How does a nanobody hold on to a site where greasy and charged side chains lie next to each other? That was the problem posed by the Mut7-C RNAse domain-containing protein from Nitrosopumilus sp., whose strands and loops offered leucine, isoleucine and phenylalanine among glutamates, lysines and an arginine. Every structure here was computed, and every statement about binding rests on a prediction for the interface, not on a measurement.

The target sequence: MHLMTQTQLAGSGGYVTADITDEQKKKADLGVGKLFLMPLGKIDESKISNYFCKQCNSEFSEAPKLKIENPNEELGQGMTLLVIGQYQCTKCNSVIGEYREFSKKE

The starting nanobody: QVKLEESGGGSVQTGGSLRLTCAASGRTSTIYMIGWFRQAPGKEREFVSGILWGNGGTGYADSVKGRFTISRDNAKNTVDLQMNSLKPEDTAIYYCAAGVLGFFSTSPEDYFYWGQGTQVTVSS

The two are predicted to dock like this:
Amino acid sequence: MHLMTQTQLAGSGGYVTADITDEQKKKADLGVGKLFLMPLGKIDESKISNYFCKQCNSEFSEAPKLKIENPNEELGQGMTLLVIGQYQCTKCNSVIGEYREFSKKE
Amino acid sequence: QVKLEESGGGSVQTGGSLRLTCAASGRTSTIYMIGWFRQAPGKEREFVSGILWGNGGTGYADSVKGRFTISRDNAKNTVDLQMNSLKPEDTAIYYCAAGVLGFFSTSPEDYFYWGQGTQVTVSS
């Protein structure tokens, strides 16, 4: 049985509070960018307790909306942008945080 | 693909002002941030200012803090760089660039889409 810890995961437009495992937290610490939300990918919505929206300057006791796109856009250097997942405020639609997934040819 | 086009460059005297605009088109939903870079003759391209596409968070190189202001128009897919109190050392070709890697970066190699550049010349 893995212990889960309530963790505040910072994004560019706020934070998401979720129960995550130590293994997930290690992945968040290894990610590209500021903190936590990016390298985890999609968070199980049932594990999200609340989020803070900087634009609304408010905390909401619910999960933000998740919008997923699959650009499949070649960036050069053998790198392709496969997925953008955006967590959006349910009130103003501003982006709370996001994750991105890439592939590299080799 | 993202396309970027700079405008607003020109010549001014020391102490003058210019406003640069970066217009983004194409698949702009992939943009994470816009950065402005500049390159003077014989020098490497250097970071000037950047803005996060989503929430508008900004950063500035020390040499331009207090003089330059970056802003984004949410409705028009444009990013502006207001340049005040211009000095001869600000003379350069200014480029806007789009980052897609999901973090704020001041390194040109982290930007995957570039405009053609616009010349800014500041005379004594």

We number each chain sequentially, without an antibody numbering scheme. At the start, the binder's CDR1 lay against target P71, L81, I84, E98 and R100. CDR2 reached target S12, and CDR3 covered target L75 and F102. Each variant was built on, and compared with, the best design so far, which we call the reference.

## Variant 1: R27K, T30S, Y32N, L101P

With R27K, T30S, Y32N and L101P, the nanobody was predicted to bind more weakly. In the reference, these binder positions packed against target P71, L81, I84, E98, R100 and F102. The variant had no reliable pose, so lost packing was a plausible cause, but no single mutation could be blamed.

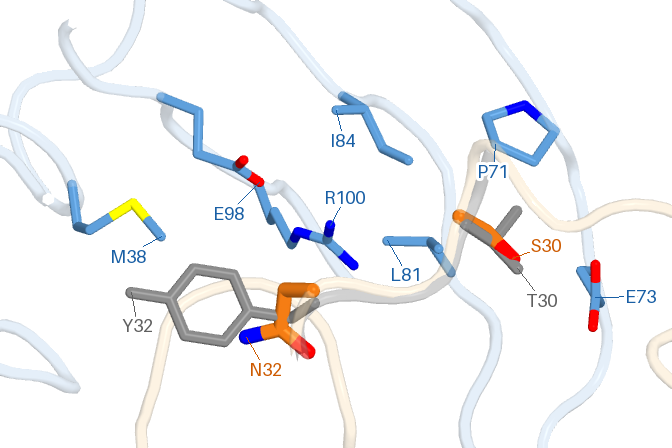
T30S and Y32N, laid onto the earlier pose near target P71, I84 and R100, with old side chains gray, new ones orange and target residues blue. In every panel, a dashed line is a polar contact in that particular model; some don't hold up in repeat predictions, and the text doesn't count them.

## Variant 2: N55S, V100W, G102F, F103T

Combining N55S, V100W, G102F and F103T also weakened predicted binding. Binder N55 had hydrogen-bonded to the backbone of target S12, V100 had rested on target L75, and G102 had grazed target M38 and R100. Two new aromatic rings may have crowded the interface, though the placement was too uncertain to tell.

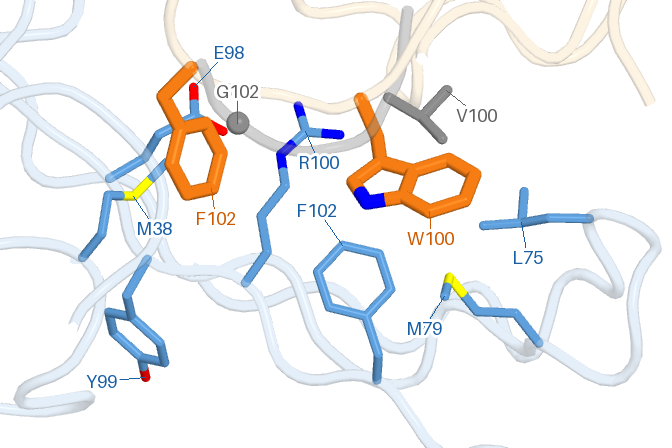
V100W and G102F on the earlier pose, near target M38, L75 and R100.

## Variant 3: L101Y

L101Y alone was predicted to bind more weakly. The binder's leucine had packed against target F102, while the tyrosine variant could not be placed with confidence. Perhaps a rigid ring with a hydroxyl fitted that nonpolar spot less well.

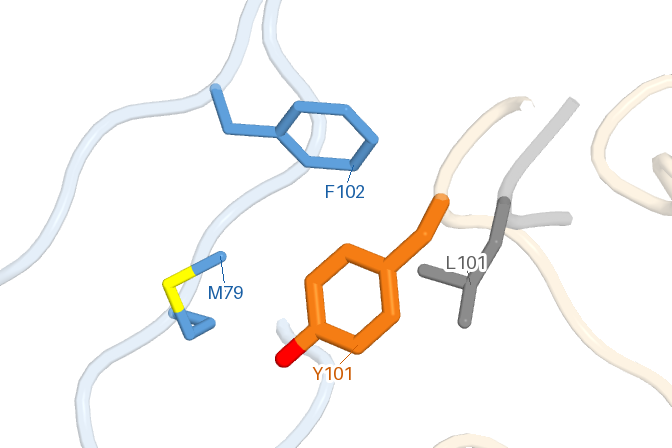
L101Y beside target M79 and F102.

## Variant 4: R27P, Y32G, G102N, F112W

Weaker binding was the prediction for R27P, Y32G, G102N and F112W together. Proline could not supply binder R27's hydrogen bond to the target P71 backbone, and glycine removed the ring lying on target E98 and R100. Without a dependable pose, these remained only possible causes.

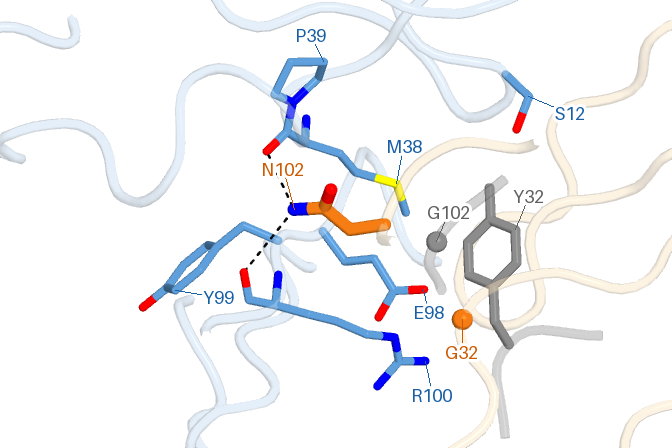
G102N and Y32G near target M38, E98 and R100.

## Variant 5: T30F

T30F left predicted binding about the same. The binder's threonine had packed on target P71, L81 and I84. Phenylalanine kept P71 and the backbone hydrogen bond to target R100, but traded L81 and I84 for E73, while binder R27 lost its hydrogen bond to P71. Gains and losses apparently cancelled, and the reference stayed.

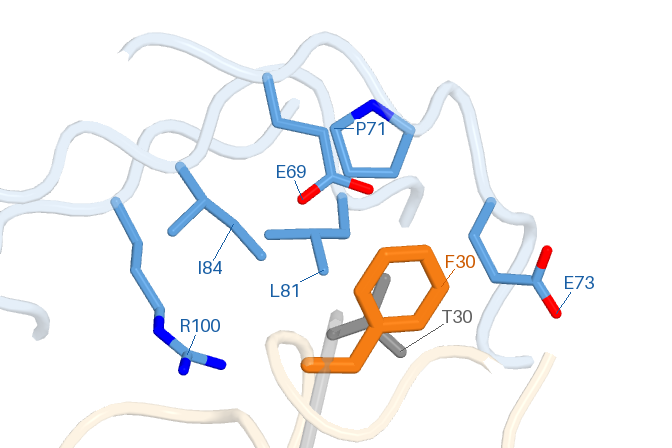
T30F among target P71, E73, L81 and I84.

## Variant 6: N55D, L101F, G102D, Y113F

The variant carrying N55D, L101F, G102D and Y113F was predicted to bind more weakly, and its pose was unresolved. It lacked the hydroxyl of binder Y113, which had hydrogen-bonded to target E73, and it added two acids near a site that already held several. Either could have hurt, as could replacing the leucine on target F102.

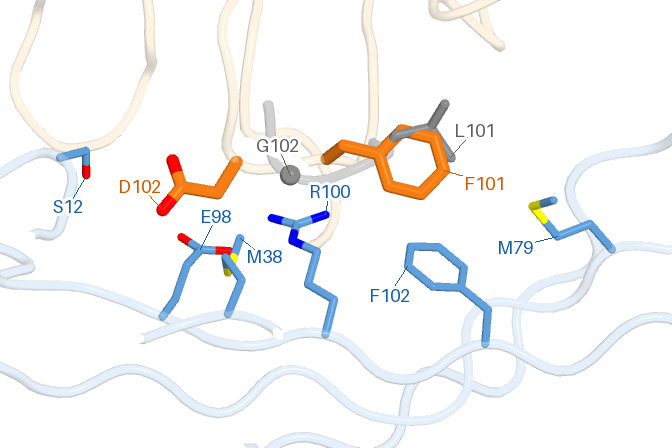
G102D and L101F on the earlier pose, near target M38, E98 and F102.

## Variant 7: L101E

For L101E, the model again gave weaker binding, with no trustworthy pose. A carboxylate is costly to bury against a ring like target F102. Since tyrosine had also fared worse, the position seemed to want both the shape and the nonpolar character of leucine.

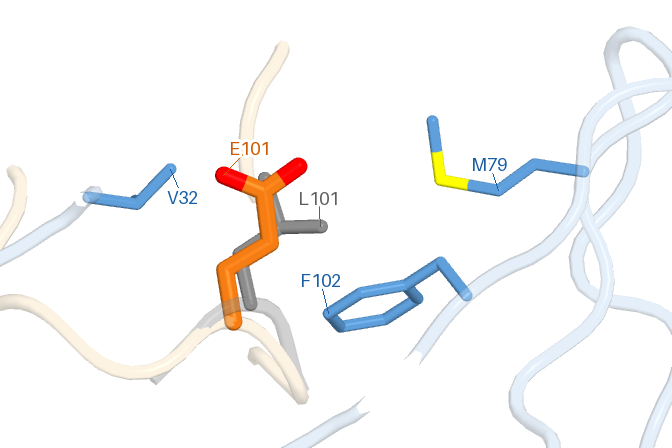
L101E on the earlier pose, near target V32, M79 and F102.

## Variant 8: T30I

T30I was predicted to bind more tightly and became the reference. Isoleucine kept threonine's packing on target P71, L81 and I84 and its backbone hydrogen bond to R100, and also reached E73. The backbone of binder Q1 gained a hydrogen bond to E73 too. Isoleucine branches as threonine does but is larger and wholly nonpolar, which probably let it fill the patch that phenylalanine had partly left.

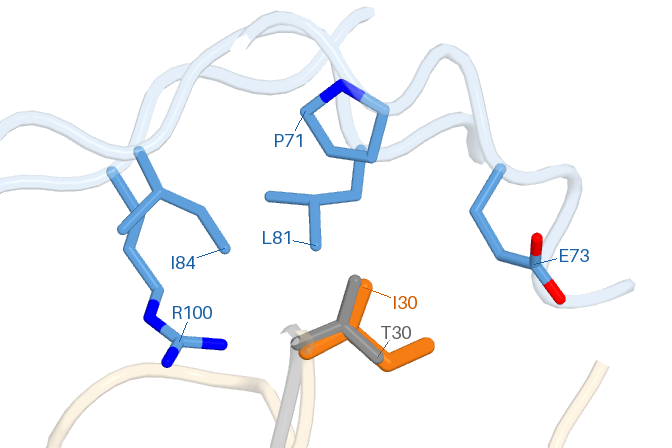
T30I among target P71, E73, L81 and I84.

## Variant 9: I30R

With I30R, predicted binding became far weaker. No credible pose remained to replace isoleucine's contacts. Although target E69 and E73 were nearby, a long, charged side chain was presumably a poor match for the hydrocarbon of L81 and I84.

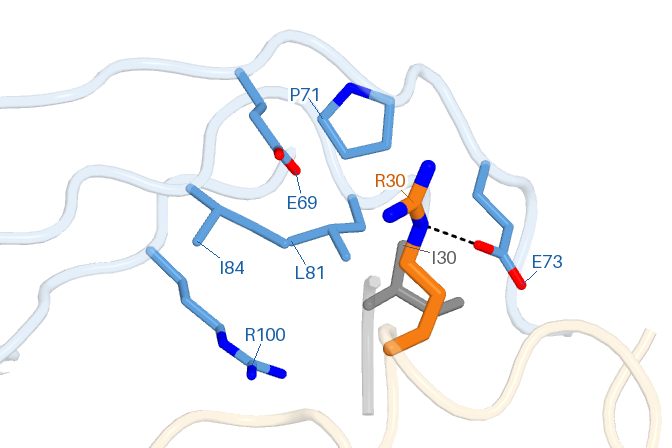
I30R near target E69, E73, L81 and I84.

## Variant 10: R27N, L52Y, N55G, F112K

Together, R27N, L52Y, N55G and F112K were predicted to tighten binding, and all were carried forward. Binder Y52 packed on target S12, which leucine had only brushed, and binder G54 gained a backbone-to-backbone hydrogen bond with target V95. K112 packed on target L75, as phenylalanine had.

There were losses too. Binder position 27 gave up its packing and hydrogen bond at target P71 and its salt bridge with E73, position 55 lost its hydrogen bond to S12, and Y113 left L75. A better-seated CDR2 may have outweighed these, but the mutations could not be credited separately.

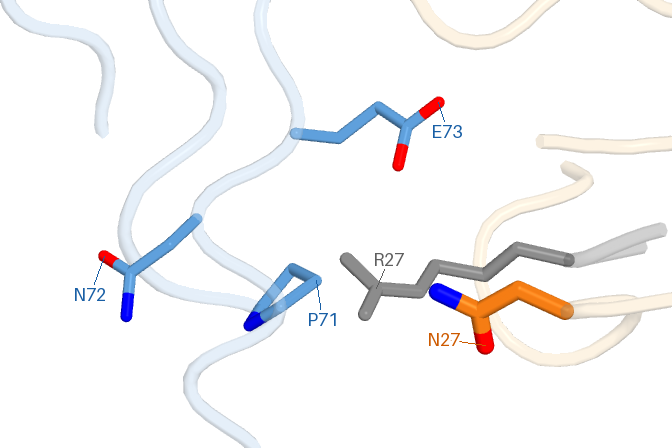
R27N beside target P71, N72 and E73.

## Variant 11: F104W

F104W gave tighter predicted binding, making it the new reference. Neither ring made steady contact with the target, so the contacts did not explain the gain.

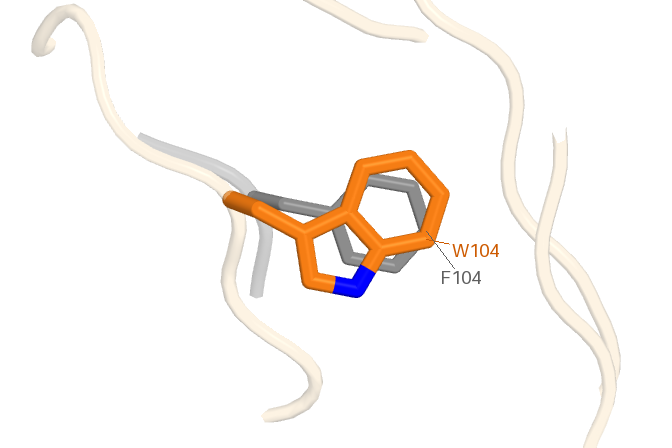
F104W, with no target residue close enough to be drawn.

## Variant 12: V100A

Trimming the binder with V100A weakened predicted binding. Alanine kept the backbone hydrogen bond to target R100 but lost valine's packing on target L75. That suggested the valine's two methyl groups mattered, beyond anything the backbone supplied.

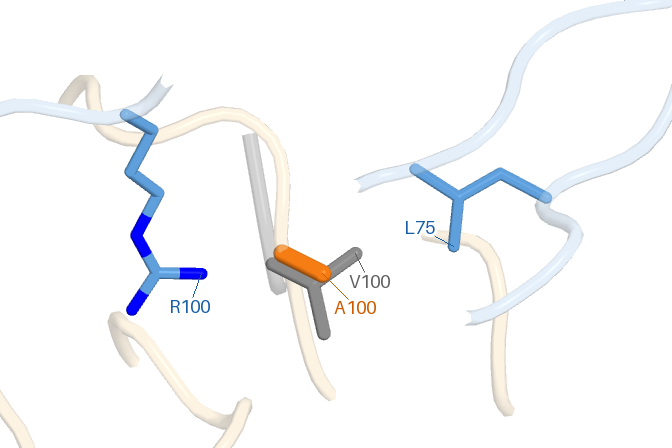
V100A beside target L75 and R100.

## Variant 13: G102R

G102R was predicted to bind far more weakly, and the nanobody had no well-defined placement. The binder's glycine had only skimmed target M38 and R100. Arginine may have lacked room, been repelled by R100, or disturbed a loop shape that needed glycine.

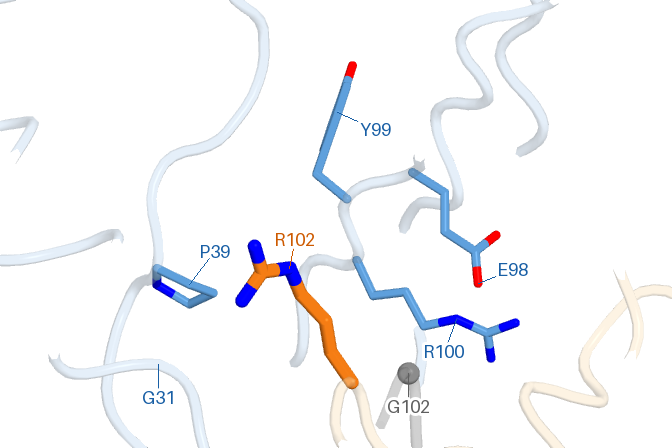
G102R near target P39, E98 and R100.

## Variant 14: G54R, V100T, G102R, E109Y

The set G54R, V100T, G102R and E109Y likewise gave far weaker predicted binding and no convincing pose. It altered the binder glycine bonded to target V95 and put a hydroxyl on the side chain that had covered target L75. But G102R alone had caused a large drop, so we learned little about the others.

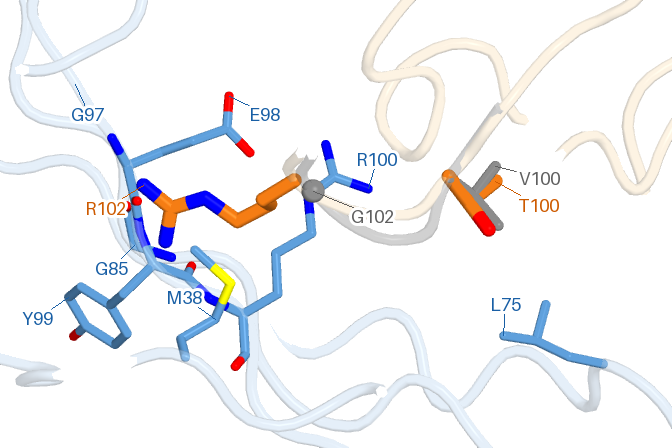
G102R and V100T on the earlier pose, near target M38, L75 and R100.

## Variant 15: Y52S

Predicted binding was far weaker with Y52S. The binder's tyrosine had packed on target S12, whereas serine made no lasting contact. The hydrogen bonds from binder G54 to target V95 and binder S29 to target E69 also vanished, suggesting that the ring helped position more than its own loop.

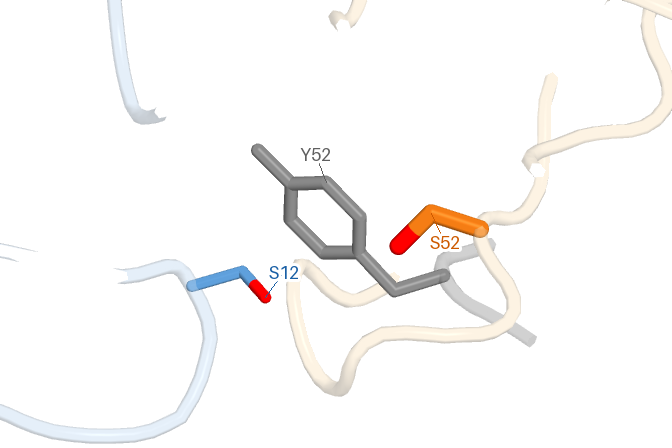
Y52S beside target S12.

## Variant 16: S29E, F103G, D110S, Y113F

S29E, F103G, D110S and Y113F together were predicted to bind far more weakly. Binder position 29 lost its hydrogen bond to target E69, unsurprisingly for an acid facing an acid. Glycine gave up F103's packing on target V32 and K34, position 110 lost a glancing contact with K34, and F113 lacked the hydroxyl for target E73. How the cost was shared was unknown.

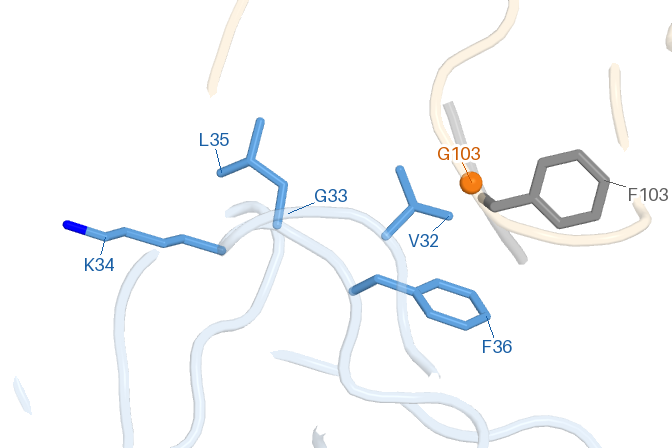
F103G near target V32, K34 and F36.

## Variant 17: Y52K

Y52K made the nanobody bind far more weakly in the prediction. Lysine scarcely reached target S12, binder G54 again lost its bond to target V95, and binder Y32 came off target R100. Neither small serine nor long, flexible lysine replaced tyrosine, which pointed to a need for a broad, rigid side chain.

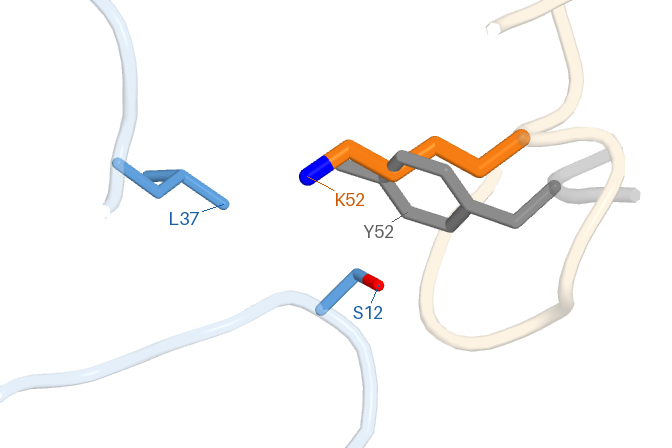
Y52K near target S12 and L37.

## What this target wants

The best design overall was variant 11, carrying R27N, T30I, L52Y, N55G, F104W and F112K. It was predicted to bind far more tightly than the start, with moderate confidence in the interface.

Its sequence: QVKLEESGGGSVQTGGSLRLTCAASGNTSIIYMIGWFRQAPGKEREFVSGIYWGGGGTGYADSVKGRFTISRDNAKNTVDLQMNSLKPEDTAIYYCAAGVLGFWSTSPEDYKYWGQGTQVTVSS

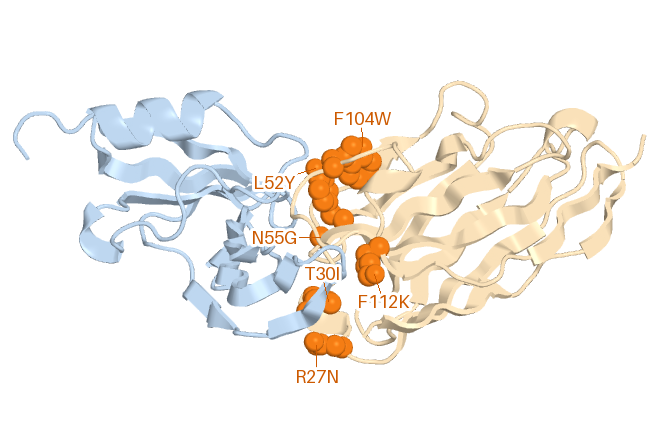
The whole final complex, with the target pale blue, the binder pale orange and side chains that differ from the start as orange spheres.

The predictions favored branched, nonpolar side chains on the target's hydrophobic patches: binder I30 on P71, L81 and I84, binder V100 on L75, and binder L101 on F102. They also favored tyrosine at binder 52 against target S12, glycine at binder 102 and, for no evident reason, tryptophan at binder 104.

Other contacts were present but never tested singly. Binder Y32 packed on target E98 and R100, F103 on V32 and K34, and K112 on L75. The hydroxyls of binder S29 and Y113 bonded to target E69 and E73, while the backbones of binder G54 and G56 bonded to target V95 and K54.

On the binder, the predictions argued against arginine at 30 or 102, glutamate or tyrosine at 101, alanine at 100, and serine or lysine at 52. For all its charges, this site favored well-fitting nonpolar and aromatic side chains, bordered by hydrogen bonds.